# Antibody variants against PTS galactitol transporter subunit IIB

The target is the PTS galactitol transporter subunit IIB from Clostridium.

Target sequence: MNSQKLILVACGTGIATSTVVCKKVEDLIAANNLNARVIQCKISEVPGYEADADLLVTTTIASRTYTIPVIKAINYLTNINPQKIDQAIIDALKG

Starting antibody Fv, numbered sequentially along each chain: VH: QVQLVQSGAEVKKPGSSVKVSCKASGGTSSNPVDHWVRQAPGQGLEYLGYISSSDGTTNYNEKFKGRVTITADKSTSTAYMELSSLRSEDTAVYYCARTVSAGFYRSEEYWGQGTMVTVSS VL: DVVMTQSPLSLPVTLGQPASISCRSSQSLEDSDYGNFAYWFQQRPGQSPRRLIYKNSNRDSGVPDRFSGSGSGTDFTLKISRVEAEDVGVYYCMQLVQGLWTFGQGTKLEIK

Every structure and binding outcome described here comes from computational prediction rather than measurement.

## Light CDR1 and heavy CDR2

Q: In round 1, what does light Asn36Asp in CDR1 do?

A: It is predicted to be harmless, with no gain. Asn36 rests against target Arg37, whereas aspartate only grazes it and forms no salt bridge despite the opposite charge. The starting design remains the template, the best design so far, on which each new variant is built.

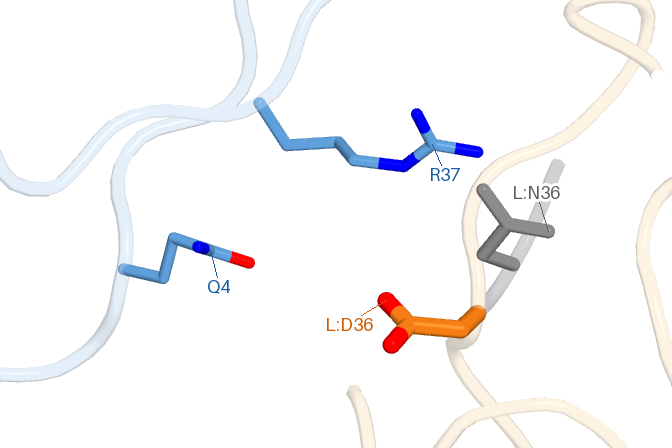
Light Asn36Asp near target Gln4 and Arg37, with the old side chain gray, the new one orange and target residues blue. Dashes in these pictures mark polar contacts in a single prediction; the text counts only contacts that most of the models share.

Q: How does heavy Tyr50Leu in CDR2 fare in round 2?

A: It is level with the template by the score. Tyr50 lies against target Pro47 and Gly48 and hydrogen-bonds to the helix backbone at Ser44 and Gly48. Leucine loses those bonds and most of the packing, so they seem dispensable in this setting. The mutation is not kept.

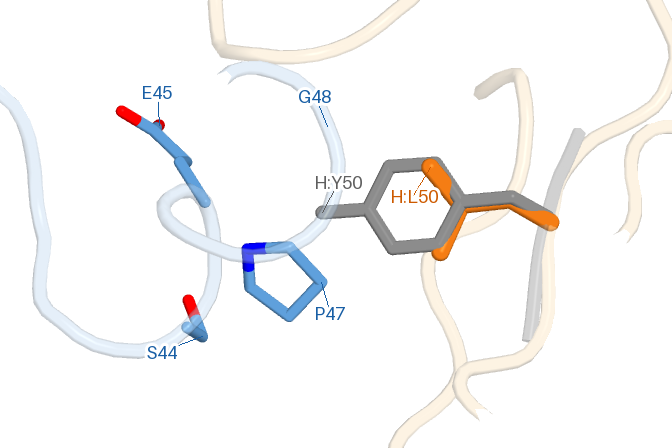
Heavy Tyr50Leu beside target Ser44, Pro47 and Gly48.

## Heavy CDR3 and the surrounding loops

Q: Round 3 tries heavy Tyr105Met in CDR3. What follows?

A: The mutation is expected neither to help nor to hurt, and the template stands. Methionine gives up tyrosine's hydrogen bond to target Lys5 but still touches that residue and also reaches Ser3, perhaps an even trade.

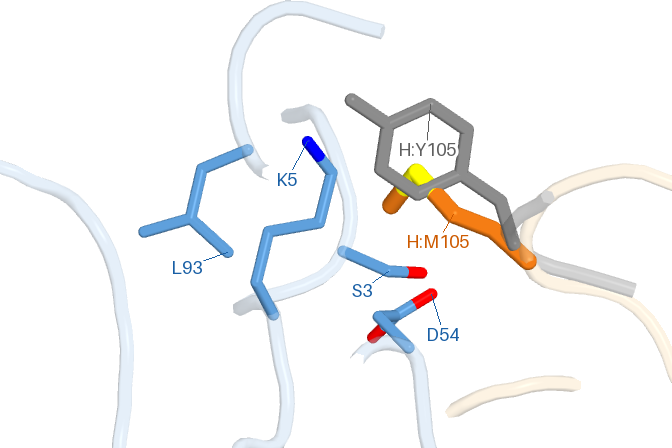
Heavy Tyr105Met with target Ser3, Lys5 and Asp54.

Q: What comes of heavy Tyr50Asp + light Gly35Lys in round 4?

A: The pair is predicted to be very harmful and is dropped. In the template, heavy Tyr50 covers the target helix and light Gly35, in CDR1, just brushes target Ile39. The variant cannot be placed reliably on the target. Burying a charge against the helix may be costly, but either mutation could be responsible.

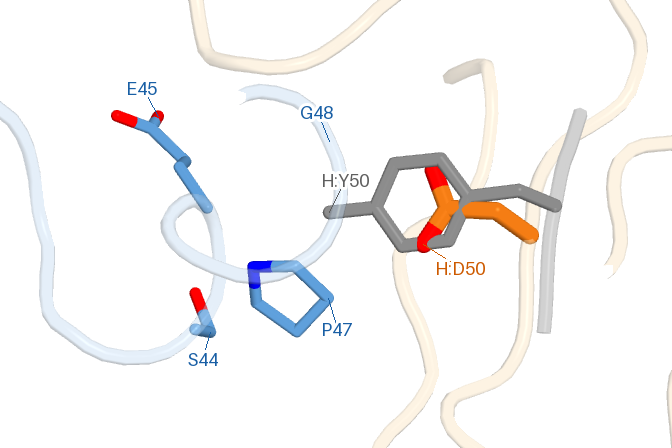
Heavy Tyr50Asp near target Ser44, Glu45, Pro47 and Gly48.

Q: What is the effect of heavy Tyr105Gly in round 5?

A: It is predicted to boost binding, and this variant becomes the template. The side-chain contacts with target Lys5 give way to a hydrogen bond from the glycine backbone to target Asp54. Heavy Asn31 also gains a bond to target Glu50. Since methionine makes no difference here, the benefit may come from removing bulk or letting the loop bend more freely.

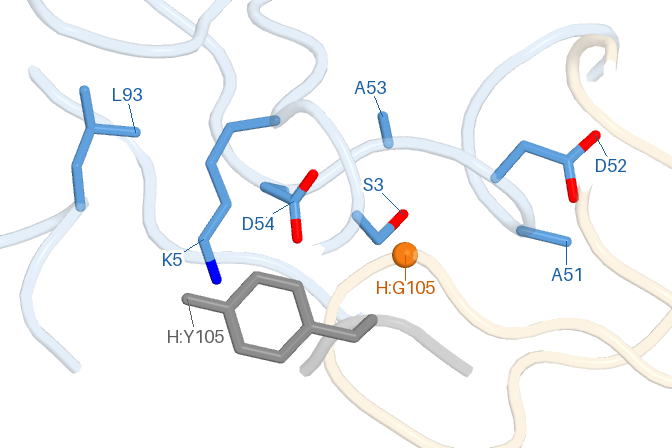
Heavy Tyr105Gly among target Lys5, Asp52 and Asp54.

Q: Round 6 tests heavy Asn31Met + light Lys55His. How does it compare?

A: It is far inferior by the score and is discarded. In heavy CDR1, methionine lies along target Thr65, Tyr66 and Thr67 but loses asparagine's hydrogen bonds to Glu50 and the Thr65 backbone. In light CDR2, histidine still touches target Asp52 but lacks lysine's bond to its backbone. Packing seems a poor substitute for these polar contacts, though the two losses cannot be separated.

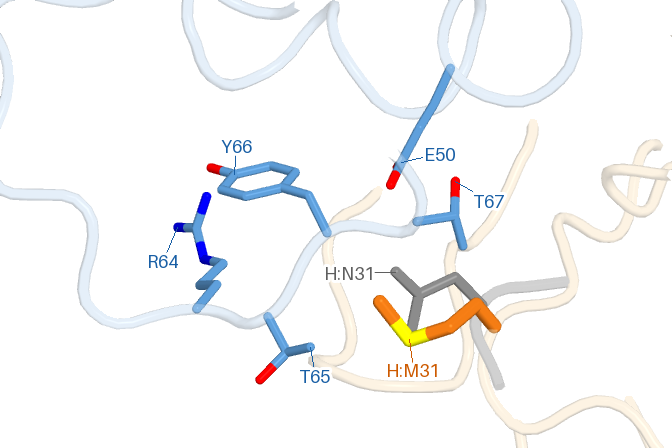
Heavy Asn31Met beside target Glu50, Thr65, Tyr66 and Thr67.

Q: What happens with heavy Ser101Met in round 7?

A: This CDR3 mutation is expected to hurt, so serine stays. Methionine turns faint contacts with target Ala51 and Thr67 into closer packing, but the bonds from heavy Asn31 to target Glu50 and heavy Gly105 to target Asp54 disappear. The longer side chain may push the loops out of position.

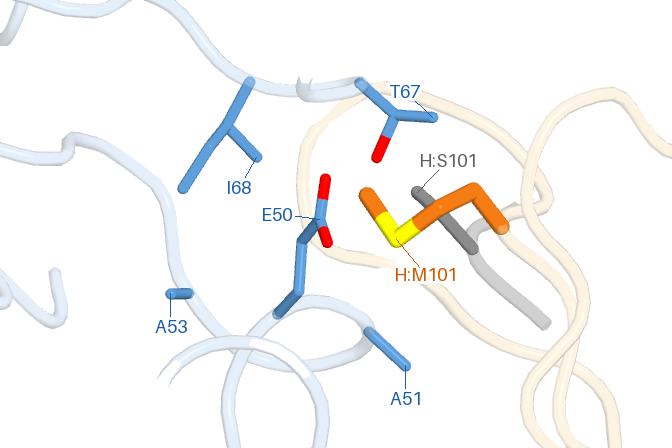
Heavy Ser101Met near target Glu50, Ala51 and Thr67.

## Contacts with the target's strands, helix and Arg64 loop

Q: Where does heavy Ser107Asp + light Phe37Trp stand in round 8?

A: It is predicted to diminish binding sharply and is not kept. In the template, heavy Ser107 in CDR3 hydrogen-bonds to target Asp52, while light Phe37 in CDR1 sits on the target's strand residues Leu6 and Arg37. The variant has no dependable bound structure, so repulsion from Asp52 and crowding by tryptophan are only possibilities.

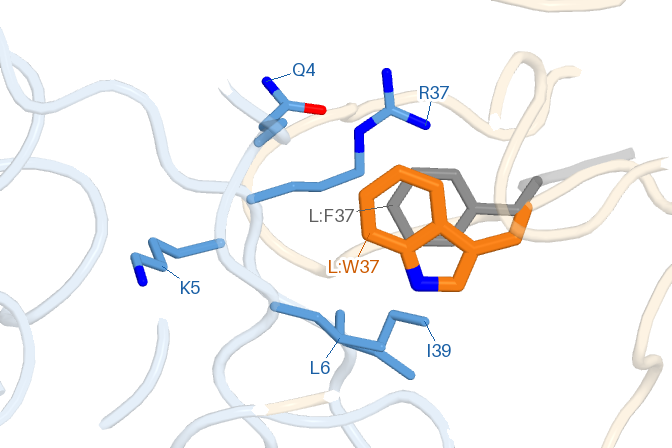
Light Phe37Trp, laid onto the template's pose, near target Leu6 and Arg37.

Q: And heavy Tyr50Ser + light Phe37Tyr in round 9?

A: The combination is expected to hurt badly, leaving the template unchanged. Serine is too short to replace the ring over target Pro47 and Gly48, and tyrosine adds a polar hydroxyl near target Leu6. Either could spoil the packing, but the modelled complex is too uncertain to show it.

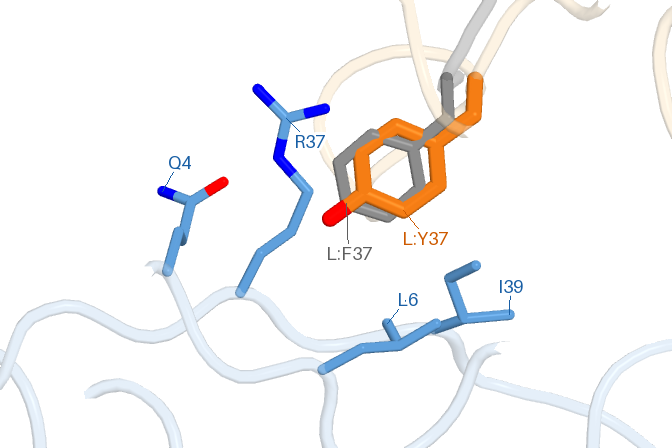
Light Phe37Tyr with target Leu6, Arg37 and Ile39.

Q: What does light Phe37Trp + light Lys55Tyr do in round 10?

A: Predicted to be strongly harmful, it is set aside. Both mutations add bulk, one where Phe37 meets target Leu6 and the other where Lys55 bonds to the backbone of target Asp52. Losing a positive charge beside that acidic residue may also matter, although no trustworthy arrangement emerges.

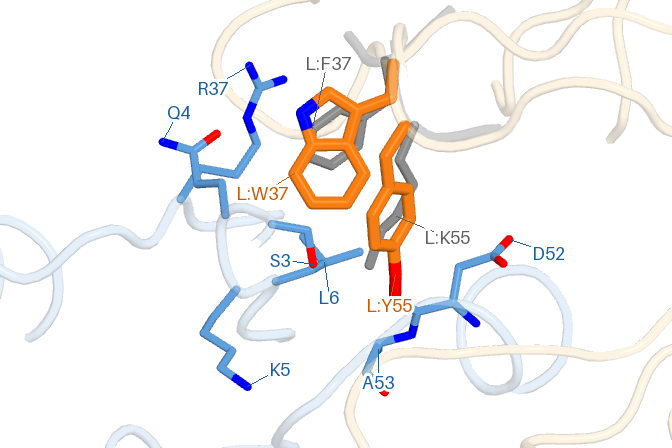
Light Phe37Trp + light Lys55Tyr near target Leu6, Arg37 and Asp52.

Q: Round 11 brings heavy Asp55Ile + heavy Ser107Tyr. What is the result?

A: The variant is greatly inferior by the score and is dropped. Isoleucine cannot make the salt bridge from Asp55, in CDR2, to target Arg64, and tyrosine may not fit serine's place against target Ala51 and Asp52. Both ideas are inferred from the template, as the variant's placement is unresolved.

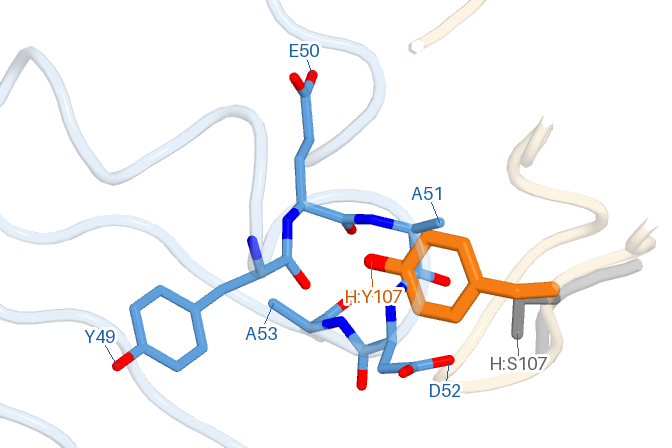
Heavy Ser107Tyr, overlaid on the template's pose, beside target Ala51 and Asp52.

Q: How does heavy Asp55Ser + heavy Ser101Leu perform in round 12?

A: It is predicted to diminish binding greatly, and the template holds. The charge that pairs with target Arg64 is again removed, and position 101 again grows beside target Ala51 and Thr67. New contacts cannot be assigned, but round 7 suggests that the added bulk could contribute.

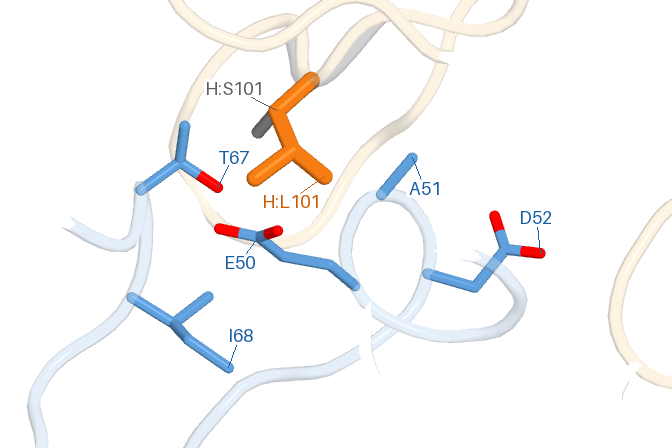
Heavy Ser101Leu, placed on the template's pose, near target Ala51 and Thr67.

Q: What about heavy Tyr50Val in round 13?

A: It is predicted to be harmful, so tyrosine stays. Valine still touches target Pro47 but loses Gly48 and the bond to the Ser44 backbone. Heavy Asn31 also loses its hold on target Glu50, Thr65 and Thr67. Leucine is tolerated in round 2, so valine's shorter, branched shape may be the problem, though the templates differ.

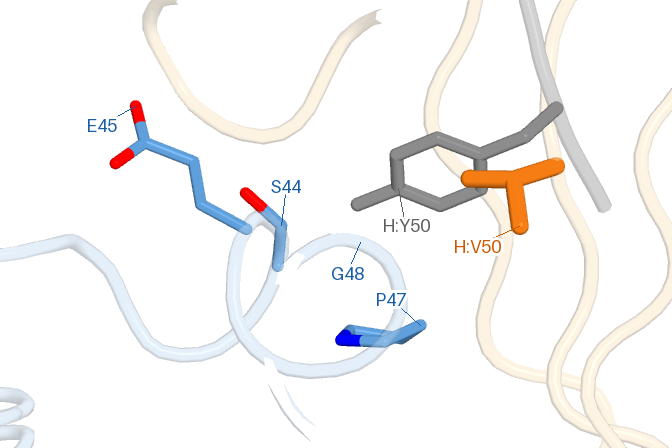
Heavy Tyr50Val beside target Ser44, Pro47 and Gly48.

Q: In round 14, what comes of heavy Asp55Tyr + heavy Ser107Tyr?

A: The pair is expected to hurt severely and is rejected. As in round 11, the side chains that bond to target Arg64 and Asp52 are both replaced, and no reliable complex results. Both rounds include Ser107Tyr, so neither isolates the value of the salt bridge.

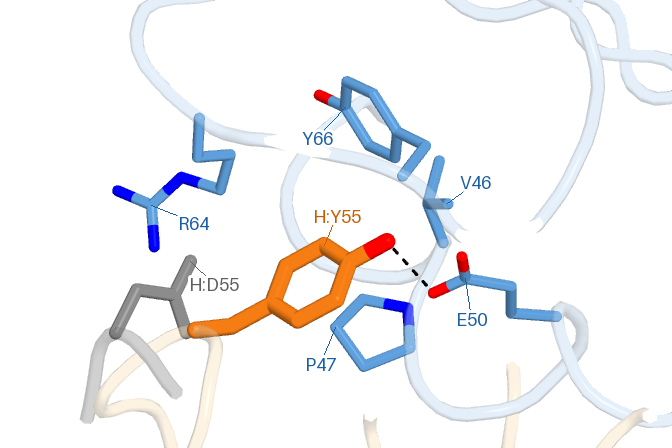
Heavy Asp55Tyr near target Pro47, Arg64 and Tyr66.

## Light CDR1, light CDR3 and heavy CDR2

Q: What does light Ser32Lys + light Asn36Gly do in round 15?

A: This CDR1 pair is predicted to be helpful and joins the template. Ser32 only skims target Val38, whereas Lys32 forms a salt bridge with target Glu26 and lies against Gln40, with a hydrogen bond between their backbones. Gly36 gives up most of its contact with target Arg37, but the backbone of light Gly35 now bonds to that residue. Glycine may let the loop settle along the strand, though neither mutation is tested alone.

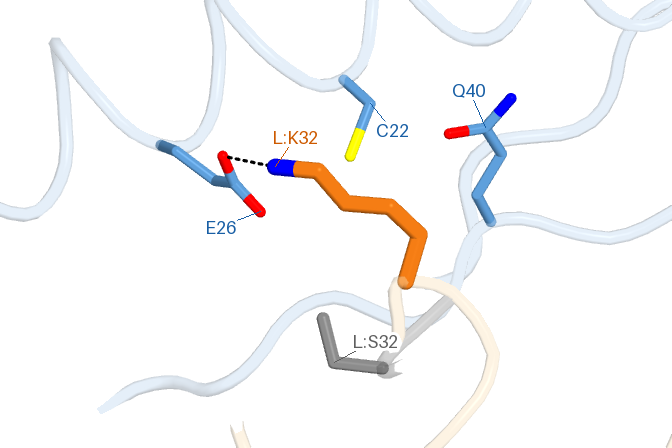
Light Ser32Lys with target Cys22, Glu26 and Gln40.

Q: How does light Lys32Glu + light Gly35Pro fare in round 16?

A: It is predicted to be harmless but is not adopted. Glutamate loses the bridge to target Glu26, keeps the backbone bond to Gln40 and adds another bond to it. Proline loses the bond to target Arg37. Tolerance of this charge reversal suggests that the salt bridge is not essential.

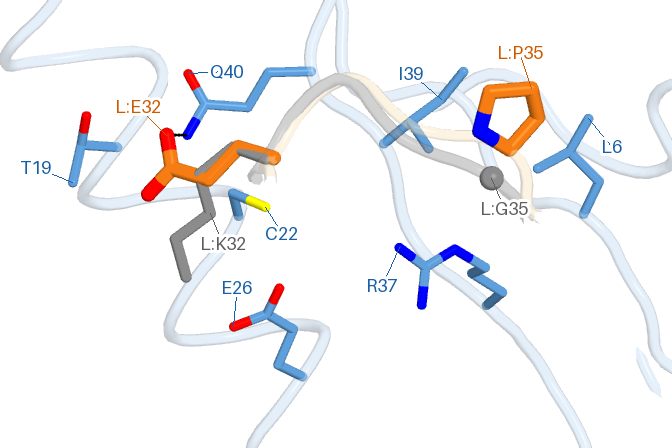
Light Lys32Glu + light Gly35Pro near target Glu26, Arg37 and Gln40.

Q: Round 17 tries heavy Thr57Ala + light Leu96Ile. What changes?

A: The variant is neither superior nor inferior by the score, so the template stays. In heavy CDR2, alanine loses threonine's contacts with target Ser44 and Pro47. In light CDR3, isoleucine meets target Tyr49 just as leucine does. Elsewhere, new light-chain contacts with target Arg37 may offset several losses, including the backbone bond from light Lys32 to target Gln40.

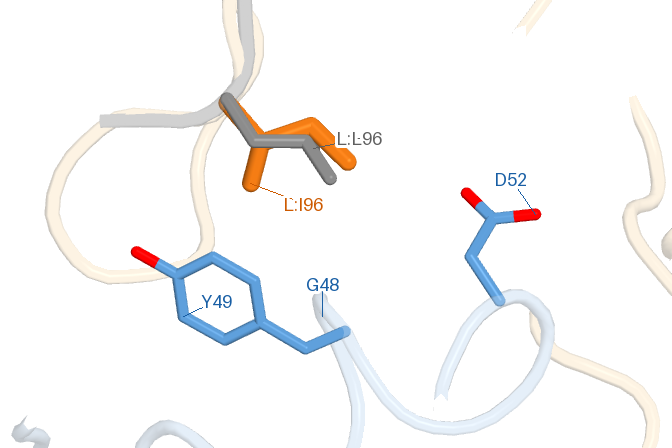
Light Leu96Ile beside target Gly48, Tyr49 and Asp52.

Q: What is the effect of heavy Ser54Gln in round 18?

A: It is predicted to be neutral and is not carried forward. In CDR2, serine hardly reaches target Arg64, while the longer glutamine touches target Thr65 and bonds to its backbone. The contacts do not explain why this brings no gain.

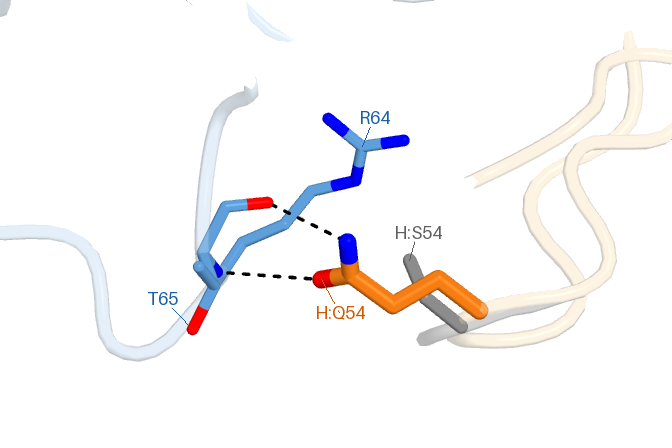
Heavy Ser54Gln near target Arg64 and Thr65.

## The whole interface

The best design is the round 15 template, carrying heavy Tyr105Gly + light Ser32Lys + light Asn36Gly. It is far superior to the start by the score, and its interface is predicted with moderate confidence.

Final sequence: VH: QVQLVQSGAEVKKPGSSVKVSCKASGGTSSNPVDHWVRQAPGQGLEYLGYISSSDGTTNYNEKFKGRVTITADKSTSTAYMELSSLRSEDTAVYYCARTVSAGFGRSEEYWGQGTMVTVSS VL: DVVMTQSPLSLPVTLGQPASISCRSSQSLEDKDYGGFAYWFQQRPGQSPRRLIYKNSNRDSGVPDRFSGSGSGTDFTLKISRVEAEDVGVYYCMQLVQGLWTFGQGTKLEIK

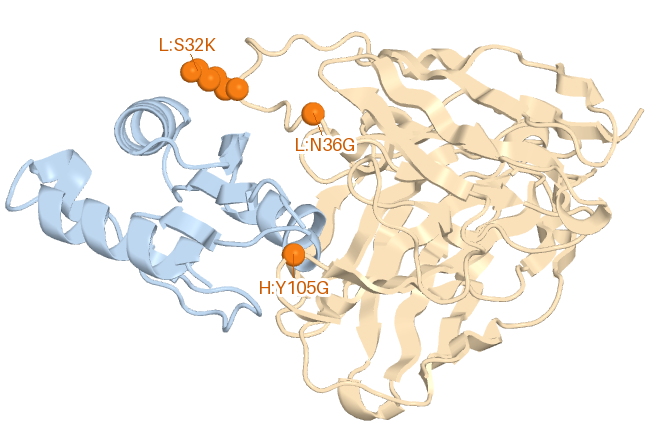
The final complex, with the target pale blue, the binder pale orange and side chains that differ from the start as orange spheres.

The predictions favor a binder that covers the target helix from Ser44 to Asp52. Heavy Val33 and Tyr50 lie against target Pro47, and a hydrophobic side chain at light 96 meets target Tyr49. Heavy Ser107, light Tyr39 and light Lys55 supply hydrogen bonds to target Asp52. On the flanks, heavy Asn31 bonds to target Thr65, heavy Asp55 pairs with target Arg64, and light Phe37 covers target Leu6.

They also favor glycine at heavy 105, a small residue at heavy 101, and light Lys32 together with Gly36, although the positive charge at light 32 appears optional. Heavy 54 and 57 tolerate the changes tried, and heavy 50 accepts leucine in the starting design.

The clearest things to avoid are bulk at heavy 101 and valine at heavy 50. On the evidence of paired mutations only, the predictions also disfavor small polar residues at heavy 50, larger aromatics at light 37, and replacing heavy Asn31, Asp55 or Ser107 or light Lys55.